The target is a DUF5666 domain-containing protein from Propionivibrio.

Target sequence: MRSLLLNALCATVFAFSATTALAADVKMVGVVEKIQLAPDGKSAKATLKDNKSGNSVVLSIGDDETLDKFKDKRIQVGDEIRARFDDAGGNNQSKSFRKTAGC

Starting nanobody, numbered sequentially along the chain: QVQLVESGGGLVQPGGSLRLSCAASGIIFSLYTVGWYRQAPGKQRELVARSTSGGAAGYADSVKGRFTISRDNDKSTVYLQMNSLKPEDTAVYYCNISELESDGYLEPLSWGQGTQVTVSS

The two are predicted to dock like this:
């Protein structure tokens, strides 16, 4: 019970491995179909059409840099975006939202 | 060419259970991350559960303690055991495979056609 339970509790070190499994972010490349700025300008929804699957994905945007680019049209409908987002929260929270370089 | 076929959906009463299956062909299943997603009418597709190639499993908060993802690499099949089902679990359930890229991001490779789960009295 005593020392063997402490050795079994070493499995607690592996608990953040399960947390890491859900923390993996998803990447996509898609074309902006729609941008919906919130009235307060502190958030937005951006709809991207995934180049690979053809599915439309709605991303939640909360970073000032991307929001400013929406407001001044540096990013607009028709632009191709390389995005990284967290799909685990049911909200597709954007972690990176960048126009492709036009290679 | 990767093919994913979901099965096991149906109509069930609240509190009931279903077991979904996703059979894969054309891949070495053990090399990939597998996910279950669901899409309710009028809503965006959302992640339900994920199993990495290394065997770690993770769950959306709304299903923790009720759903269990498991895989059988010999049969190239992933399962979602759904217990204590609620009306809000009603959705089309999709399985997906993804590759964990060297940059640490998941690249989705293939989706199944979906299987309907309806929880209603």
């Amino acid at each position: 019970m005593r020392s063997l339970l402490l050795n079994a509790l070493c499995a607690t070190v592996f608990a953040f491995s399960a947390t890491t499994a859900l923390a993996a972010d998803v990447k996509m490349v898609g074309v902006v179909e729609k941008i919906q700025l919130a009235p307060d300008g502190k958030s937005a929804k951006a709809t991207l059409k995934d180049n690979k699957s053809g599915n439309s994905v709605v991303l939640s945007i909360g970073d000032d840099e991307t929001l400013d680019k929406f407001k001044d049209k540096r990013i607009q409908v028709g632009d191709e975006i390389r995005a990284r987002f967290d799909d685990a929260g049911g909200n597709n929270q954007s972690k990176s939202f960048r126009k492709t370089a036009g290679c | 060419q990767v093919q994913l076929v979901e099965s096991g959906g149906g109509l069930v009463q609240p509190g009931g259970s279903l077991r979904l299956s996703c059979a894969a062909s054309g891949i070495i299943f053990s090399l990939y991350t597998v996910g279950w997603y669901r899409q309710a009418p009028g809503k965006q597709r959302e992640l339900v559960a994920r199993s990495t190639s290394g065997g770690a499993a993770g769950y959306a908060d709304s299903v923790k303690g009720r759903f269990t993802i498991s895989r059988d690499n010999d049969k190239s099949t992933v399962y979602l055991q759904m217990n204590s089902l609620k009306p809000e679990d009603t959705a089309v359930y999709y399985c997906n495979i993804s590759e964990l890229e060297s940059d640490g991001y998941l690249e989705p490779l293939s989706w199944g056609q979906g299987t309907q789960v309806t929880v209603s009295s």

All structures here are predicted, and every outcome rests on a computed score for the interface, with no experiment to confirm it.

What happens when the binder takes Ala56Ser in CDR2 and Asp103Glu in CDR3? The pair is predicted to be strongly deleterious. In the parent, meaning the best design so far, Ala56 only grazes target Ala18 and Ala21, while Asp103 forms a salt bridge with target Lys27. The mutant cannot be placed on the target with confidence. Glutamate keeps the charge but extends it farther, which might disturb the bridge, though either edit could be responsible.

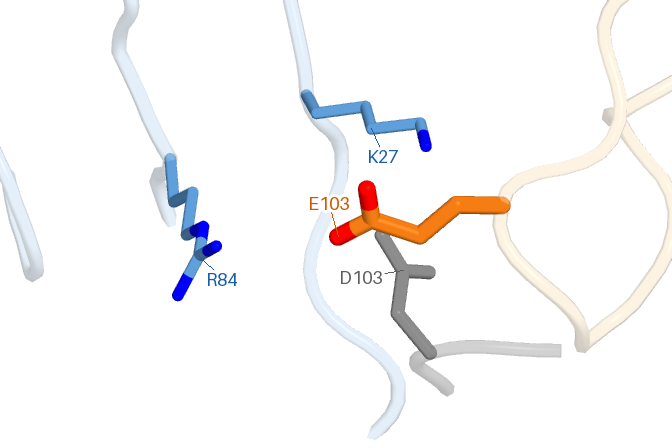
Asp103Glu laid onto the parent's pose near target Lys27 and Arg84, with the old side chain gray, the new one orange and target residues blue. Dashes in these pictures mark polar contacts in a single prediction; only those that persist from model to model count as bonds in the text.

How does Gly54Asp in CDR2 fare? It is predicted to be neutral, and the parent stays. Neither glycine nor aspartate makes lasting contact with the target, so the new charge apparently has little to gain or lose. Binder Arg50 picks up packing against target Ala21, with no evident benefit.

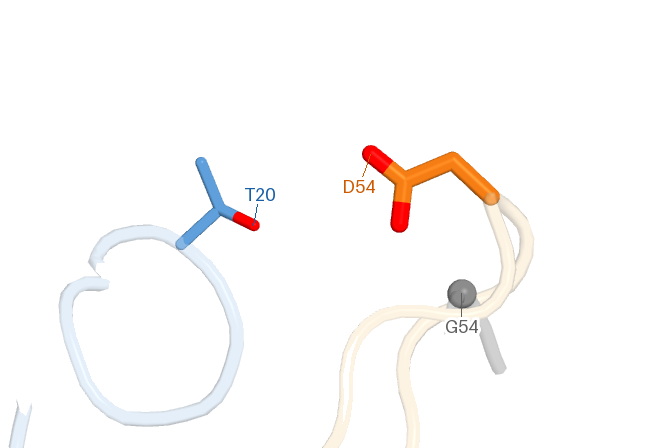
Gly54Asp, shown with target Thr20.

What does Tyr105Arg do in CDR3? This mutant underperforms badly in silico. The parent's tyrosine lies against target Asp25, Lys27 and Arg84, whereas arginine yields no reliable binding mode. Although Asp25 is acidic, the other two neighbours are basic, so a positive charge is probably unwelcome here.

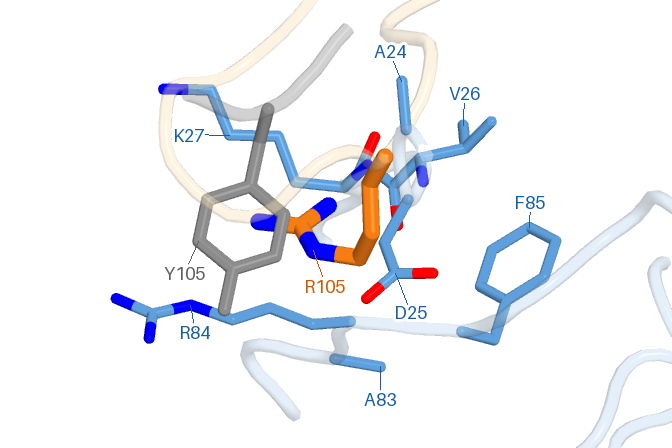
Tyr105Arg on the parent's pose, among target residues including Asp25, Lys27 and Arg84.

What about Gly104Lys, one position earlier? It is far inferior by the score. Gly104 only brushes target Asp25, and with lysine the complex becomes uncertain. So light a contact does not explain the loss. Glycine permits backbone angles that other residues find costly, and CDR3 may need that freedom.

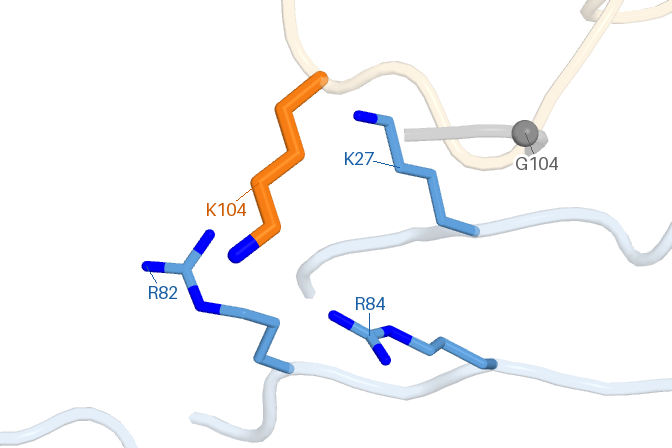
Gly104Lys on the parent's pose, with target Lys27, Arg82 and Arg84.

How do Ala56Ile and Tyr105Trp perform together? They are predicted to be highly deleterious. Both enlarge a side chain, one at the faint CDR2 contact with target Ala18 and Ala21, the other against target Asp25, Lys27 and Arg84. No dependable arrangement emerges. Crowding is plausible at either site, and this mutant cannot tell them apart.

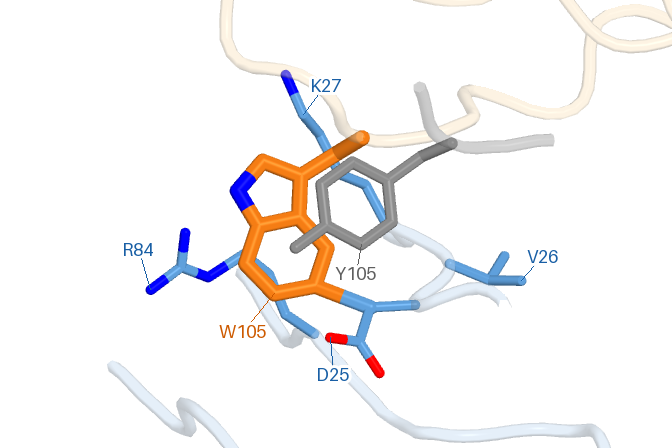
Tyr105Trp beside target Asp25, Val26, Lys27 and Arg84.

What follows from Leu109Pro, late in CDR3? The mutant underperforms the parent by a wide margin in silico. Leu109 has only marginal contact with target Lys52, yet the proline version has no well-defined position on the target. Proline restricts the backbone and removes an amide hydrogen, so a change in loop shape is a likelier cause than the lost contact.

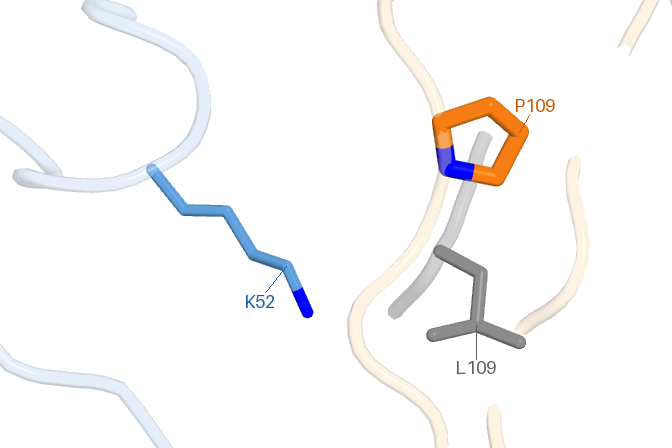
Leu109Pro on the parent's pose, near target Lys52.

Does Tyr59Arg in CDR2 make a difference? By the score it is about level with the parent, which is retained. Arginine skims target Leu22 just as tyrosine does, suggesting a peripheral position that tolerates a change of chemistry. Elsewhere, the backbone hydrogen bond from binder Pro108 to target Lys52 disappears at no clear cost.

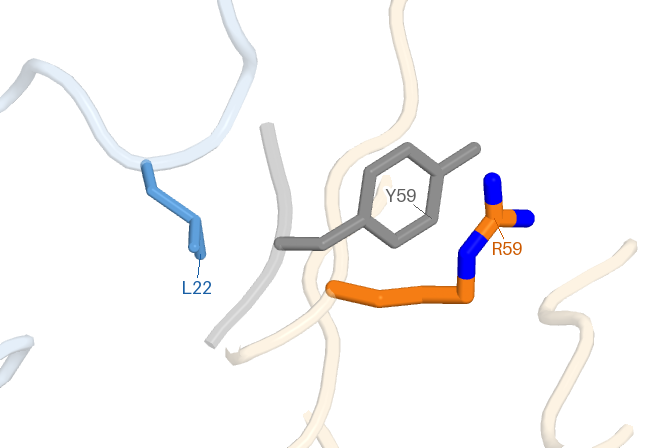
Tyr59Arg next to target Leu22.

What is the effect of Leu106Val in CDR3? It is predicted to be strongly deleterious. Leu106 rests against target Ala24 and Val26, and its backbone hydrogen-bonds to the backbone of target Asp25 and Lys27, much as neighbouring strands pair in a sheet. With valine, the model no longer settles on a binding mode. Leucine's particular length and shape may be what holds that pairing in place.

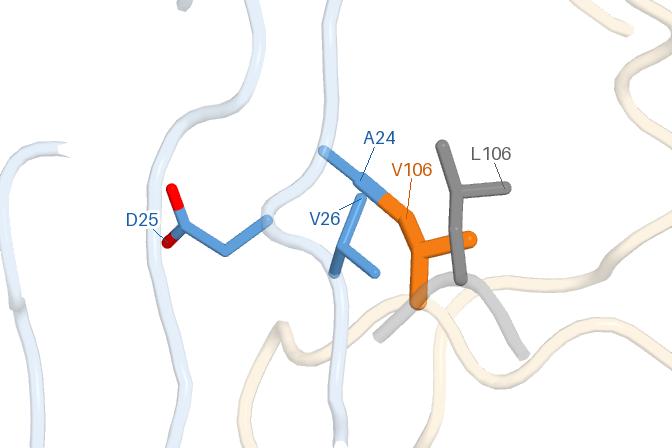
Leu106Val with target Ala24, Asp25 and Val26.

Where do Tyr105Lys and Leu109Met leave the design? It ends up far inferior by the score. The parent's packing against target Asp25, Lys27 and Arg84 and its light touch on target Lys52 give way to an uncertain complex. Lysine at 105 could meet the same repulsion proposed for arginine, but a contribution from the methionine cannot be excluded.

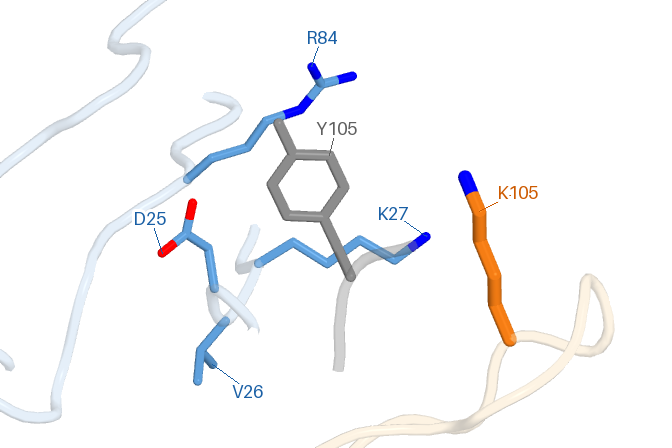
Tyr105Lys on the parent's pose, with target Asp25, Val26, Lys27 and Arg84.

How does the CDR3 edit Glu101Tyr turn out? It underperforms heavily in silico. Glu101 sits against target Lys27, and the tyrosine mutant finds no convincing placement. The edit exchanges a negative charge for a bulky neutral ring beside that lysine, so lost attraction, poor fit or both may be involved.

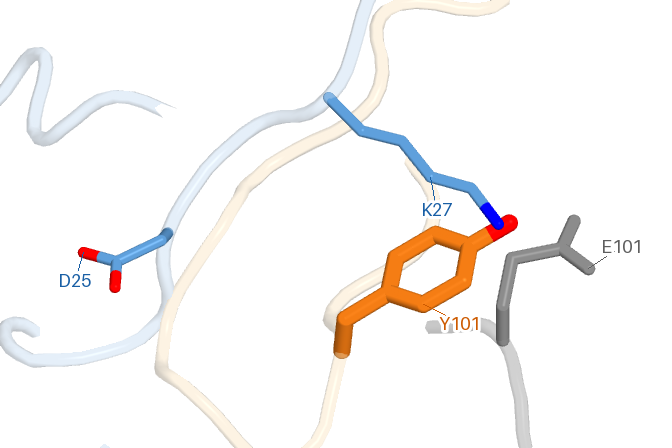
Glu101Tyr on the parent's pose, near target Asp25 and Lys27.

What does the model make of Gly104Ile? The edit is predicted to be severely deleterious. Again the glycine's slight contact with target Asp25 is replaced by an unresolved complex. Since both a charged and a hydrophobic side chain fare poorly here, a backbone requirement for glycine is the simplest inference.

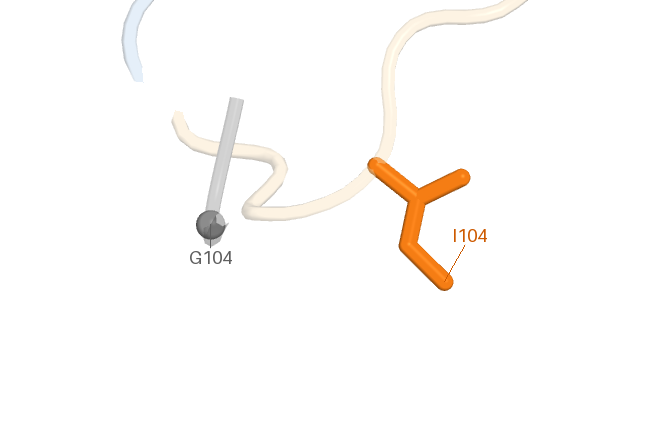
Gly104Ile on the parent's pose, with no target residue near enough to be drawn.

And what of Leu106Glu? This mutant is much inferior by the score. Neither the packing on target Ala24 and Val26 nor the backbone pairing can be confirmed, because its position is unreliable. A carboxylate probably makes a poor substitute for leucine against these nonpolar side chains.

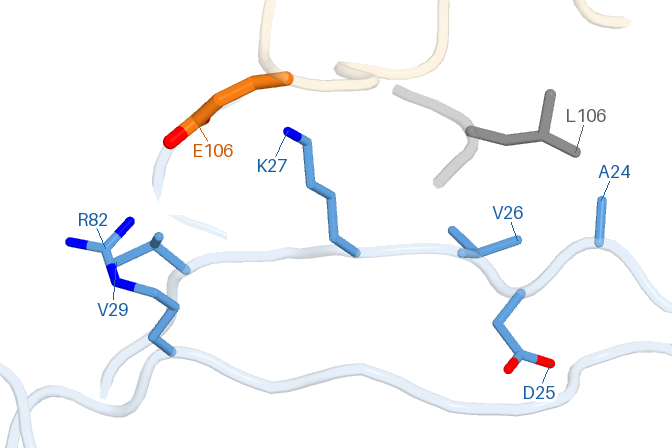
Leu106Glu on the parent's pose, among target residues including Ala24, Val26 and Lys27.

What comes of combining Tyr59Arg with Leu106Ile? The combination is predicted to be deleterious, though less so than the preceding mutant. The parent's glancing contact with target Leu22 and its pairing with target Asp25 and Lys27 have no trustworthy counterpart in the new model. Because Tyr59Arg alone is neutral, suspicion falls on the isoleucine.

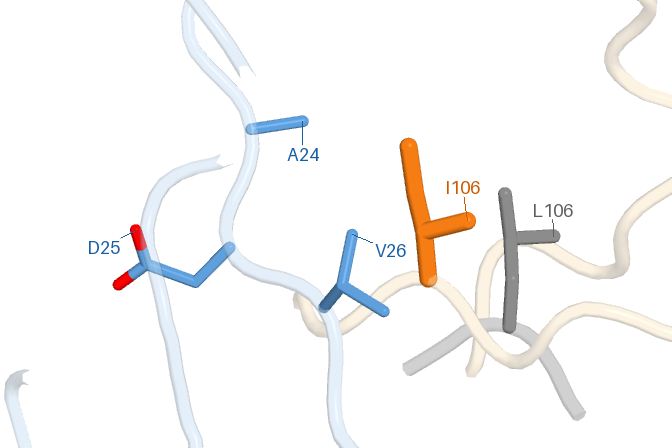
Leu106Ile in the double mutant, with target Ala24, Asp25 and Val26.

How does Leu106Ile behave alone? It too underperforms in silico, so this edit is enough to cause a loss. Isoleucine matches leucine in size and hydrophobicity but branches closer to the backbone, and the binding mode again becomes doubtful. The site at target Ala24 and Val26 seems to select for shape as well as nonpolar character.

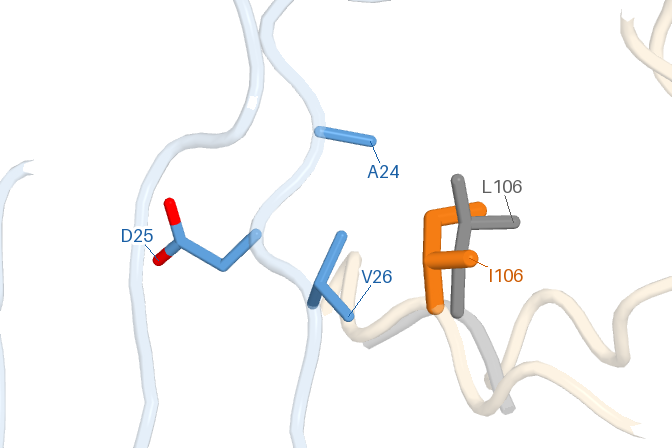
Leu106Ile as a single edit, with target Ala24, Asp25 and Val26.

What does Leu106Asn bring? It is far inferior to the parent by the score. Asparagine branches at the same point as leucine, but presents a polar amide where leucine meets target Ala24 and Val26, and no credible complex results. Taken together, the edits at 106 suggest that both leucine's shape and its hydrophobicity matter.

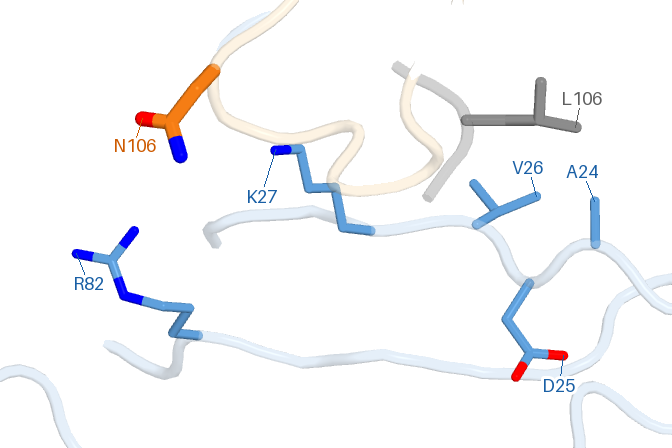
Leu106Asn on the parent's pose, with target residues including Ala24, Val26 and Lys27.

How do Tyr59Ile and Tyr105Leu fare as a pair? The mutant outperforms the parent in silico, and both edits are carried forward. Ile59 still only skims target Leu22, and Leu105 keeps the tyrosine's contacts with target Asp25, Lys27 and Arg84. A smaller, uncharged side chain may sit well against the hydrocarbon stems of those basic residues, but neither edit is tested alone.

Other contacts shift as well. Binder Arg45 gains a hydrogen bond to target Asn55, and binder Arg50 now packs against target Ala21 and hydrogen-bonds to its backbone. The hydrogen bonds from binder Gln44 to target Asn92 and from binder Pro108 to target Lys52 are lost. The gain may therefore reflect a small resettling of the whole interface.

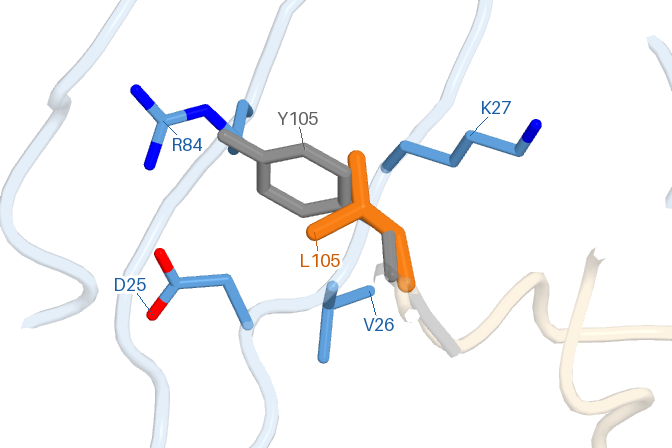
Tyr105Leu with target Asp25, Val26, Lys27 and Arg84.

What happens with Glu107Val in CDR3? It is predicted to be strongly beneficial, and this mutant becomes the parent. Glu107 lies against target Lys27 and Lys52 and forms a salt bridge with Lys52. Valine gives up the bridge while still packing against both lysines. The contacts alone do not explain so large a gain. Exposed salt bridges often contribute little, and valine may suit the nonpolar part of each lysine while favoring an extended backbone next to Leu106.

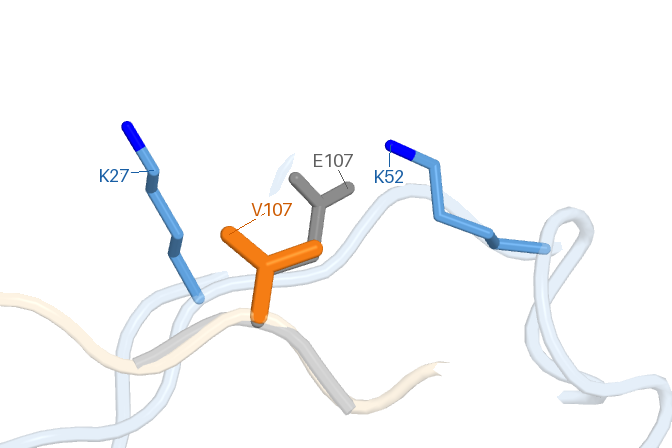
Glu107Val with target Lys27 and Lys52.

What results from Asp103Arg together with Leu106Arg? The mutant is far inferior by the score and is set aside. One edit reverses the charge that pairs with target Lys27, and the other puts a long, charged side chain where leucine meets target Ala24 and Val26. The model cannot position this binder with any certainty, and either change could account for that.

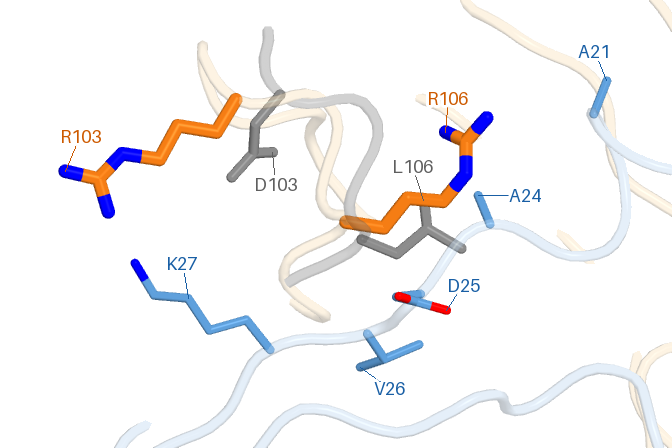
Asp103Arg and Leu106Arg on the parent's pose, with target residues including Ala24, Val26 and Lys27.

How does Pro108Phe in CDR3 compare with the parent? It outperforms it in silico and is kept. Proline packs only against target Val26, while phenylalanine also reaches target Val57 and Phe85. The larger ring probably covers a hydrophobic patch on these strands that proline leaves partly unused. Binder Arg45 loses its hydrogen bond to target Asn55, but the balance is still favorable.

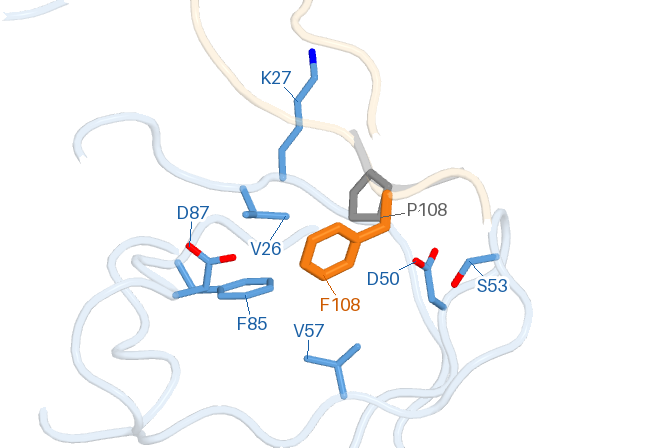
Pro108Phe among target residues including Val26, Val57 and Phe85.

The best design overall carries Tyr59Ile, Tyr105Leu, Glu107Val and Pro108Phe. It is far superior to the starting nanobody by the score, and its interface is predicted with confidence.

Final sequence: QVQLVESGGGLVQPGGSLRLSCAASGIIFSLYTVGWYRQAPGKQRELVARSTSGGAAGIADSVKGRFTISRDNDKSTVYLQMNSLKPEDTAVYYCNISELESDGLLVFLSWGQGTQVTVSS

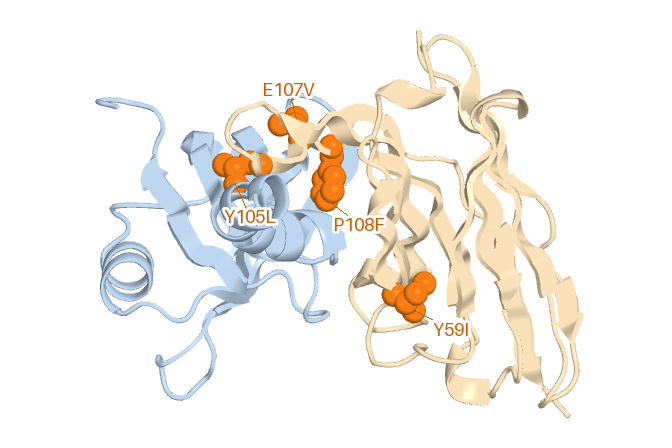
The whole final complex, with the target pale blue, the binder pale orange and the side chains that differ from the start as orange spheres.

For this target, the predictions favor a CDR3 that pairs its backbone with target Asp25 and Lys27 and surrounds that pairing with nonpolar side chains. Leucine is preferred at binder position 106, against target Ala24 and Val26, over every alternative tried. Valine at 107 suits target Lys27 and Lys52, and phenylalanine at 108 reaches the patch formed by target Val26, Val57 and Phe85. Leucine fits at 105, although its benefit is not separated from that of Ile59. Acidic side chains appear well placed at 101 and 103, where both form salt bridges with target Lys27 in the final model.

Outside CDR3, binder Tyr37, Leu47 and Arg50 hold target Asp87, binder Arg50 and Thr52 meet target Ala21, and binder Gln44 hydrogen-bonds to target Lys45 and the backbone of Val58 and Asn91. These binder positions are never edited, so their preferences remain unknown. Positions 54 and 59 seem tolerant of the changes tried.

The predictions argue against replacing Gly104 or Leu106, and against positive charge at 105, tyrosine at 101 and proline at 109. They also caution against judging a position by its contacts alone: a glycine that scarcely meets the target can be important, and a salt bridge can be worth trading for a compact hydrophobic side chain.